# Designing a helical minibinder against a protein-tyrosine-phosphatase

A tryptophan, set among glutamines on a helix, is the landmark of this site on a protein-tyrosine-phosphatase from Gammaproteobacteria. Nearby loops present small hydrophobic residues, acidic side chains and a tyrosine. The binder is a 74-residue miniprotein that meets this surface with two helices. All structures and binding effects here are computed predictions, not measurements.

Target sequence: MDSVLVVCTANICRSPLAEVVLREALPKVAVESAGVAALVDESADPNARAVALEHGLDVSSHIARQIDAQLILQNELVLAMDAQQINWIVQQFPHARGRVFLLGHWSNESEVPDPYRLPIETFRDVFSLIEEYAAQWRARVG

Starting binder: GKKSKKSKKKKKKKSSKKARKKRLLKTAKQQLKNLIRSLKASLRETSDPEEVLRIAKNPINMFTTAIERILAAL

A model of the two together, with the target as the first chain:
């Protein structure tokens, strides 16, 4: 496996964090991120940037973008935060069926909750989930 | 009244804010197009009215979330 697209709703909270965590966990894999309903051209959420920095990770250059057919074609694996995002992707891009999974797939299909407009402590909890799930993907993509 | 002098820095910020608003409104238009496409797909998936409503709920929820976030960012 050479490429992963990680997605969330707006591409400002969860997927920018997941992108940099997965990139560290899978250094030989190209990792990108996008949103199913992106705030196109917006930067990562300030709390996402702060939490990434706490872990030595940098999302300050992140620019939100909308998922499209080209991003689906360029990536062998698509990882989403919840089932609504999976359902949306498969409906919009039927050829992605079979390549779209939850980030928490290996944890009994656990979802990553949306921390948008919640306190930074919620972003830390989300980051911990993302780390856990990324490590599970690293163990399986060997 | 007469317009006060505007600094080059202040005019630059106003222009950047206008460009961001234009991008966000373009994004909203694209999300509406995505919704229309999804609703058409939902109608093709089944003729059972209850199932159509269930399938259509997801794209409607995603659209509503997107628009709420765009409005908050404006």

Each mutant carries one or more swaps in the binder and is compared with the baseline, the best design up to that point.

## R23F/R37E/R69Q

R23F/R37E/R69Q may render the binder far less potent at binding the target, according to the prediction. In the baseline, R23 and R37 on helix 1 form a salt bridge to target D41 and a hydrogen bond to target Q92, respectively. R69 on helix 2 pairs with target D114. The mutant cannot be placed reliably. Losing these positive charges together is a plausible cause, though no single swap can be blamed.

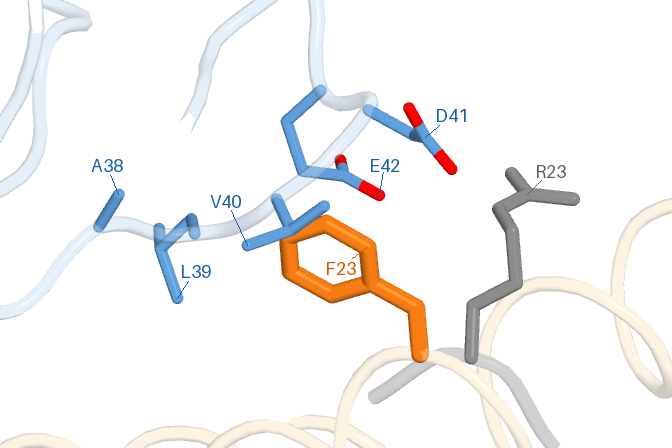
R23F overlaid on the baseline pose beside target residues A38 to E42, with the old side chain gray, the new one orange and the target blue. In every panel, a dashed line is a polar contact in that particular model; only those that persist from model to model count as bonds in the text.

## R20K/T27S/S38R

With R20K/T27S/S38R, the predicted association with the target seems to deteriorate sharply. All three positions lie on helix 1, where R20 pairs with target E42, T27 grazes target A38 and V40, and S38 hydrogen-bonds to target Q91 and Q92. No dependable bound structure emerges. Arginine may be too large for the serine's place, but the accompanying swaps could also contribute.

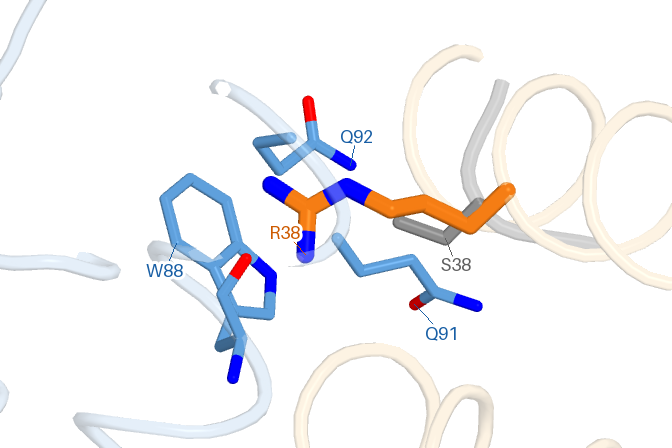
S38R overlaid on the baseline pose near target W88, Q91 and Q92.

## R20Y

Per the model, R20Y probably lowers affinity for the target by a wide margin. The binder's R20 lies against target E42 and forms a salt bridge with it, whereas the tyrosine mutant has no clear binding mode. A neutral ring cannot replace that charge pairing, which suggests that E42 needs a positive partner.

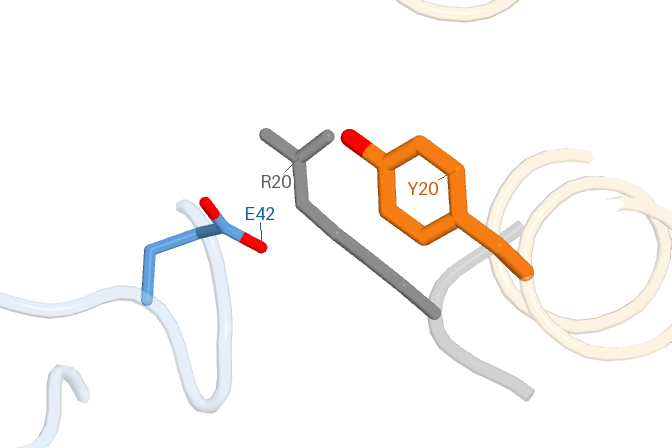
R20Y overlaid on the baseline pose next to target E42.

## T65E

Consider T65E. Its predicted affinity is neither appreciably raised nor lowered. Threonine and glutamate at this helix 2 position both only brush target T9, so the added charge finds no partner. The backbone of binder N34 loses its hydrogen bond to target Q92 at little apparent cost. The starting design remains the baseline.

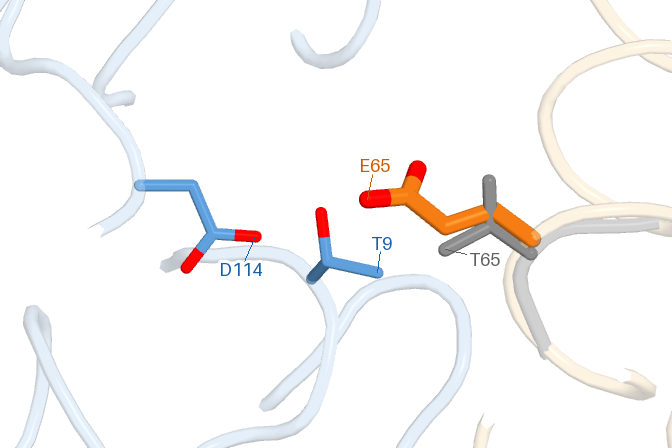
T65E with target T9 and D114.

## P59Q

According to the prediction, the P59Q mutant binds the target far better than the baseline. Proline on helix 2 hardly reaches target W88 and Q91, while glutamine rests against both. Binder I55 also settles against Q91, although binder S42 loses its hydrogen bond to that residue. The longer side chain probably fills the space better, and removing proline may steady the helix by restoring a backbone NH. This mutant becomes the baseline.

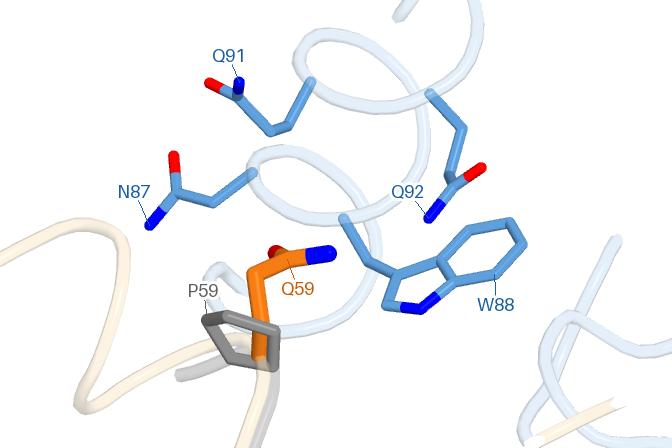
P59Q with target N87, W88, Q91 and Q92.

## A66S

A66S may render the binder less potent in the model. The helix 2 alanine just skims target A37, whereas serine presses against it and hydrogen-bonds to its backbone. Binder Q31 trades its bond to target Q66 for bonds to the backbone of target A37 and A38, and binder N34 leaves target W88. These contacts do not clearly explain the decline, but they show that an added hydrogen bond need not help.

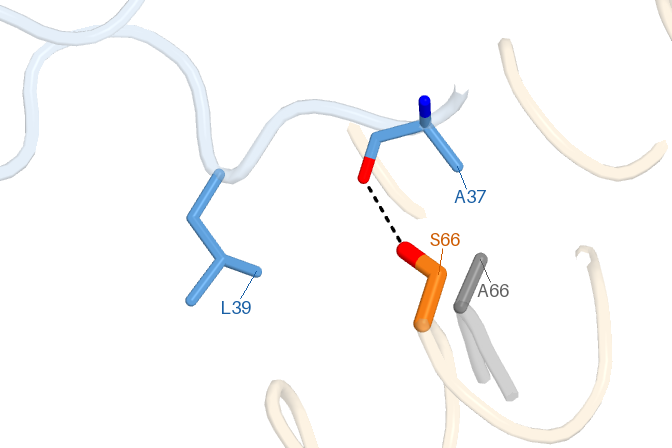
A66S with target A37 and L39.

## R20M/L24R/R69Q

With R20M/L24R/R69Q, the modelled association seems to weaken. Binder M20 makes no lasting contact, and R24, one helical turn along, takes over the salt bridge to target E42. Binder Q69 stays against target L39 and Y116 but loses the arginine's contacts with T9 and A10 and its salt bridge to D114. Keeping a partner for E42 may be why this mutant still docks, unlike R20Y. The penalty cannot be assigned to one swap.

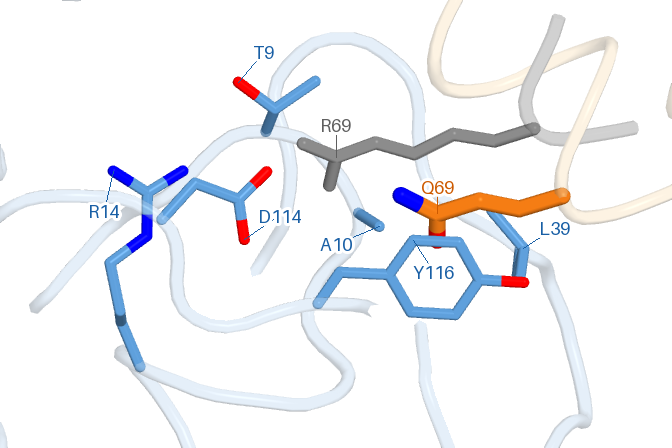
R69Q with target T9, A10, R14, L39, D114 and Y116.

## F63Y

Per the model, F63Y probably lowers affinity severely. F63 on helix 2 has no persistent contact with the target, yet adding a hydroxyl leaves the complex without a trustworthy structure. The contacts offer no explanation. One possibility is that the phenylalanine supports the binder's own fold.

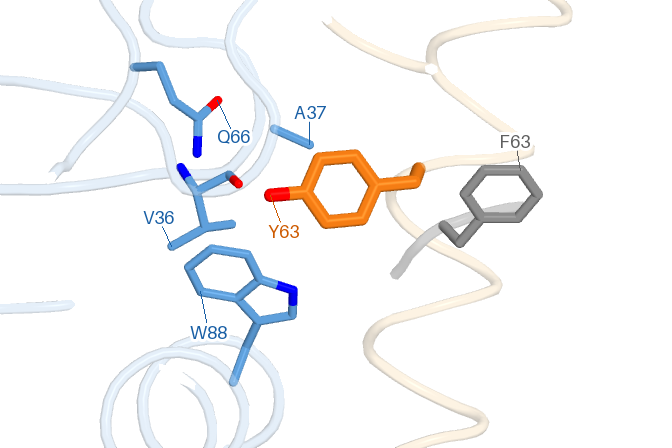
F63Y overlaid on the baseline pose near target V36, A37, Q66 and W88.

## S38T/N58D/I70T

Consider S38T/N58D/I70T. Computed affinity stays about where it is. Binder T38 touches and hydrogen-bonds to target W88, replacing the serine's bonds to Q91 and Q92. On helix 2, D58 remains against target Q84 but loses the hydrogen bond to its backbone, while T70 sits closer against target L39 than isoleucine does. Gains and losses may cancel, and the swaps are not kept.

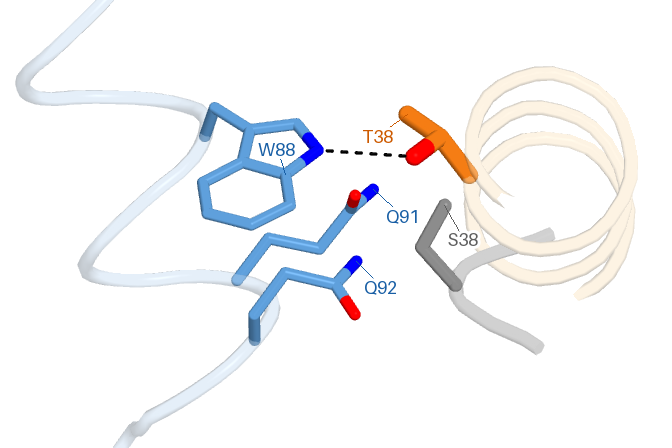
S38T with target W88, Q91 and Q92.

## Q31H/S42I/R69Y

According to the prediction, the Q31H/S42I/R69Y mutant binds better than the baseline. On helix 1, H31 gives up the glutamine's bond to target Q66, lies against target A37 and A38, and hydrogen-bonds to the A38 backbone. Binder I42, like the serine before it, only grazes target Q91.

Binder Y69 keeps the arginine's contacts with target T9, A10, L39 and Y116. It replaces the salt bridge to D114 with a hydrogen bond, and its backbone bonds to Y116. It also removes a positive charge from beside target R14. A neutral ring with a polar tip plausibly suits this mixed surface, though no swap is isolated here. All three enter the baseline.

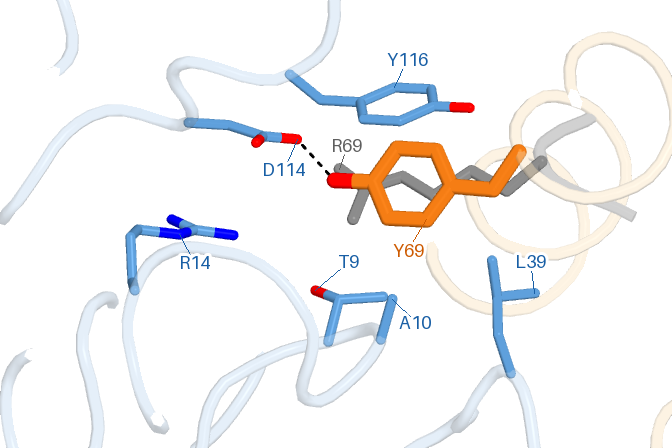
R69Y with target T9, A10, R14, L39, D114 and Y116.

## M62I

M62I may render the binder more potent, by the model's estimate. Isoleucine on helix 2 retains the methionine's contacts with target V36, Q84, Q85 and W88 and gives up the one with T9. Binder N58 gains a hydrogen bond to target N87. The shorter, less flexible side chain may fit more snugly beside the tryptophan. M62I joins the baseline.

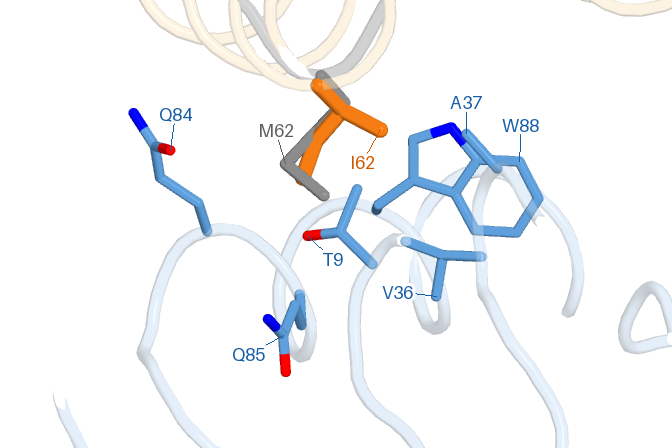
M62I with target T9, V36, A37, Q84, Q85 and W88.

## L24R

With L24R, the predicted association seems to deteriorate. The helix 1 leucine rests against target E42, and arginine adds a salt bridge to it. However, binder R20 loses its hold on E42, and the backbone of binder Y69 loses its bond to target Y116. The new arginine appears to displace an existing partner. Both mutants containing R24 fare worse, consistent with position 20 being the better place for this charge.

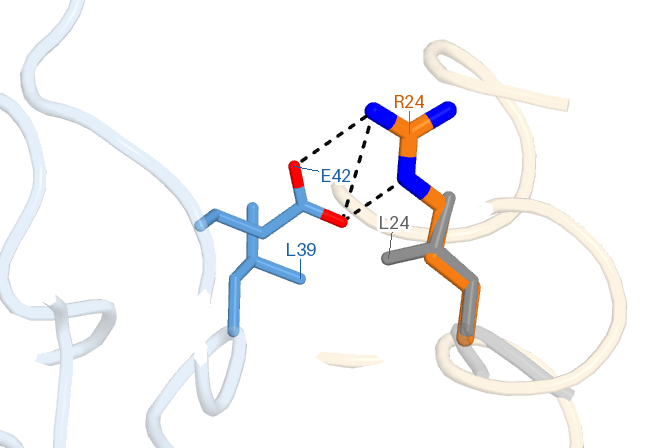
L24R with target L39 and E42.

## I55T

Per the model, I55T probably does little to alter affinity. Either side chain at this helix 2 position lies against target Q91. In the mutant, binder I42 also contacts Q91 and binder Q59 hydrogen-bonds to it, with no net benefit. The position seems to accept either branched residue, and the baseline keeps isoleucine.

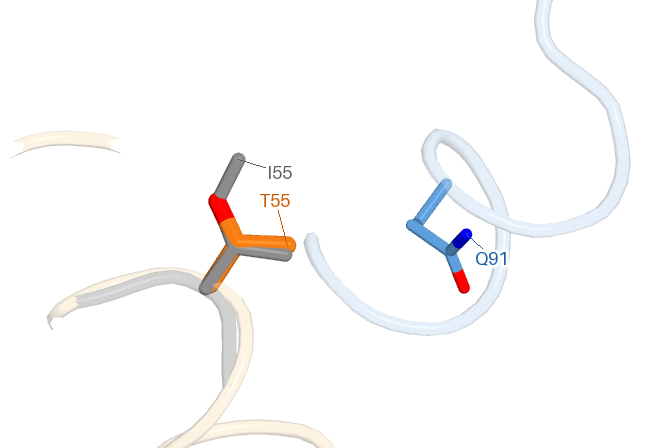
I55T with target Q91.

## R23K

Consider R23K. Expected affinity is essentially unchanged. In the current baseline, R23 lies against target D41 and forms its salt bridge with E42. Lysine keeps the D41 contact and pairs with D41 instead. Either positive side chain apparently serves this acidic loop, and R23 stays.

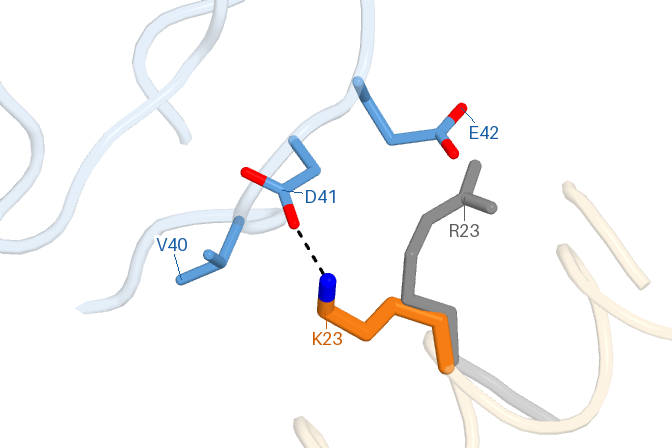
R23K with target V40, D41 and E42.

## A73E

According to the prediction, the A73E mutant binds much as the baseline does. Alanine near the end of helix 2 scarcely meets target Y116. Glutamate hydrogen-bonds to it but also brings a negative charge close to target E42. Repulsion may offset the new bond, and the swap is not adopted.

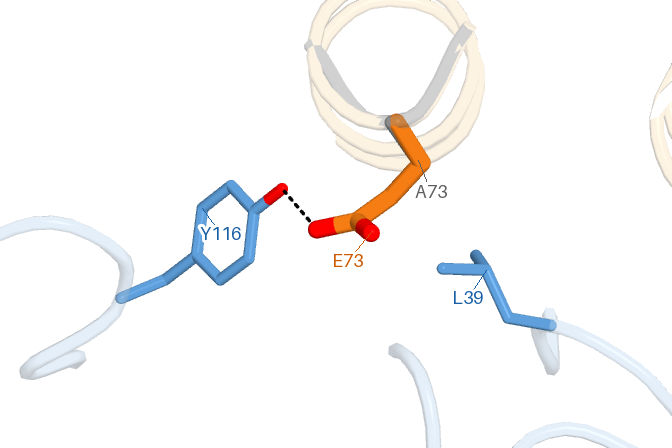
A73E with target L39 and Y116.

## H31P/S38H/Q59L

H31P/S38H/Q59L may render the binder much less potent in the computed comparison. In the baseline, H31 holds target A37 and A38, S38 hydrogen-bonds to target Q92, and Q59 lies against target W88 and Q91. The mutant yields no credible complex. Proline could distort helix 1 and histidine could crowd position 38, but their effects cannot be separated from each other or from that of Q59L.

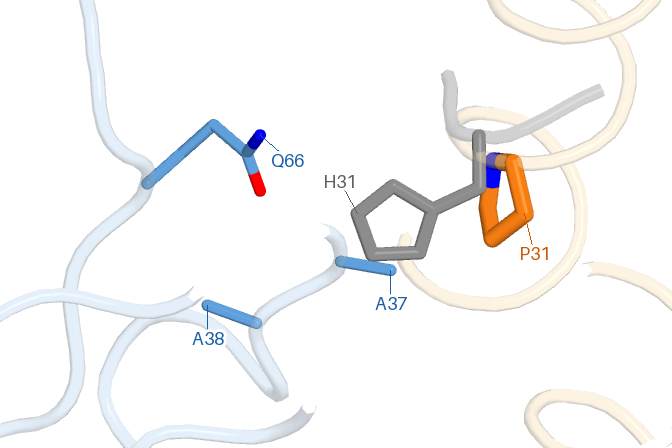
H31P overlaid on the baseline pose near target A37, A38 and Q66.

## The final design

The best design overall is Q31H/S42I/P59Q/M62I/R69Y. It is predicted to bind far better than the starting design, and its interface is modelled with confidence.

Final binder: GKKSKKSKKKKKKKSSKKARKKRLLKTAKQHLKNLIRSLKAILRETSDPEEVLRIAKNQINIFTTAIEYILAAL

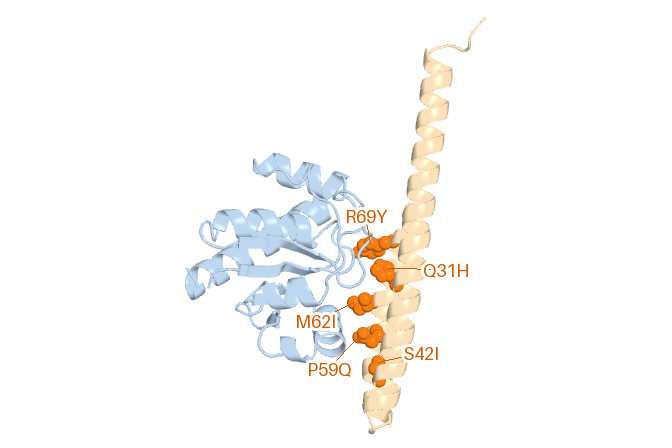
The whole final complex, with the target pale blue, the binder pale orange and the side chains that differ from the start as orange spheres.

## What this target wants

The predictions favor close packing around target W88, with glutamine over proline at binder position 59 and isoleucine over methionine at 62. Binder N58 adds hydrogen bonds to target Q84 and N87. At the target's acidic loop, D41 and E42, they favor arginine at binder position 20, arginine or lysine at 23, and leucine at 24.

The best design also sets H31 against target A37 and A38, and Y69 among target A10, I12, L39, D114 and Y116. Both suggest a preference for rings that can hydrogen-bond, although they arrive together with S42I. Small polar residues appear acceptable at binder position 38, while bulky ones occur only in multiple mutants predicted to bind much worse. Positions 55, 65 and 73 tolerate the swaps tried.

The predictions argue against tyrosine at binder positions 20 and 63, serine at 66 and a competing arginine at 24. They also counsel caution with proline inside either helix, and with any added hydrogen bond or salt bridge that displaces an existing one.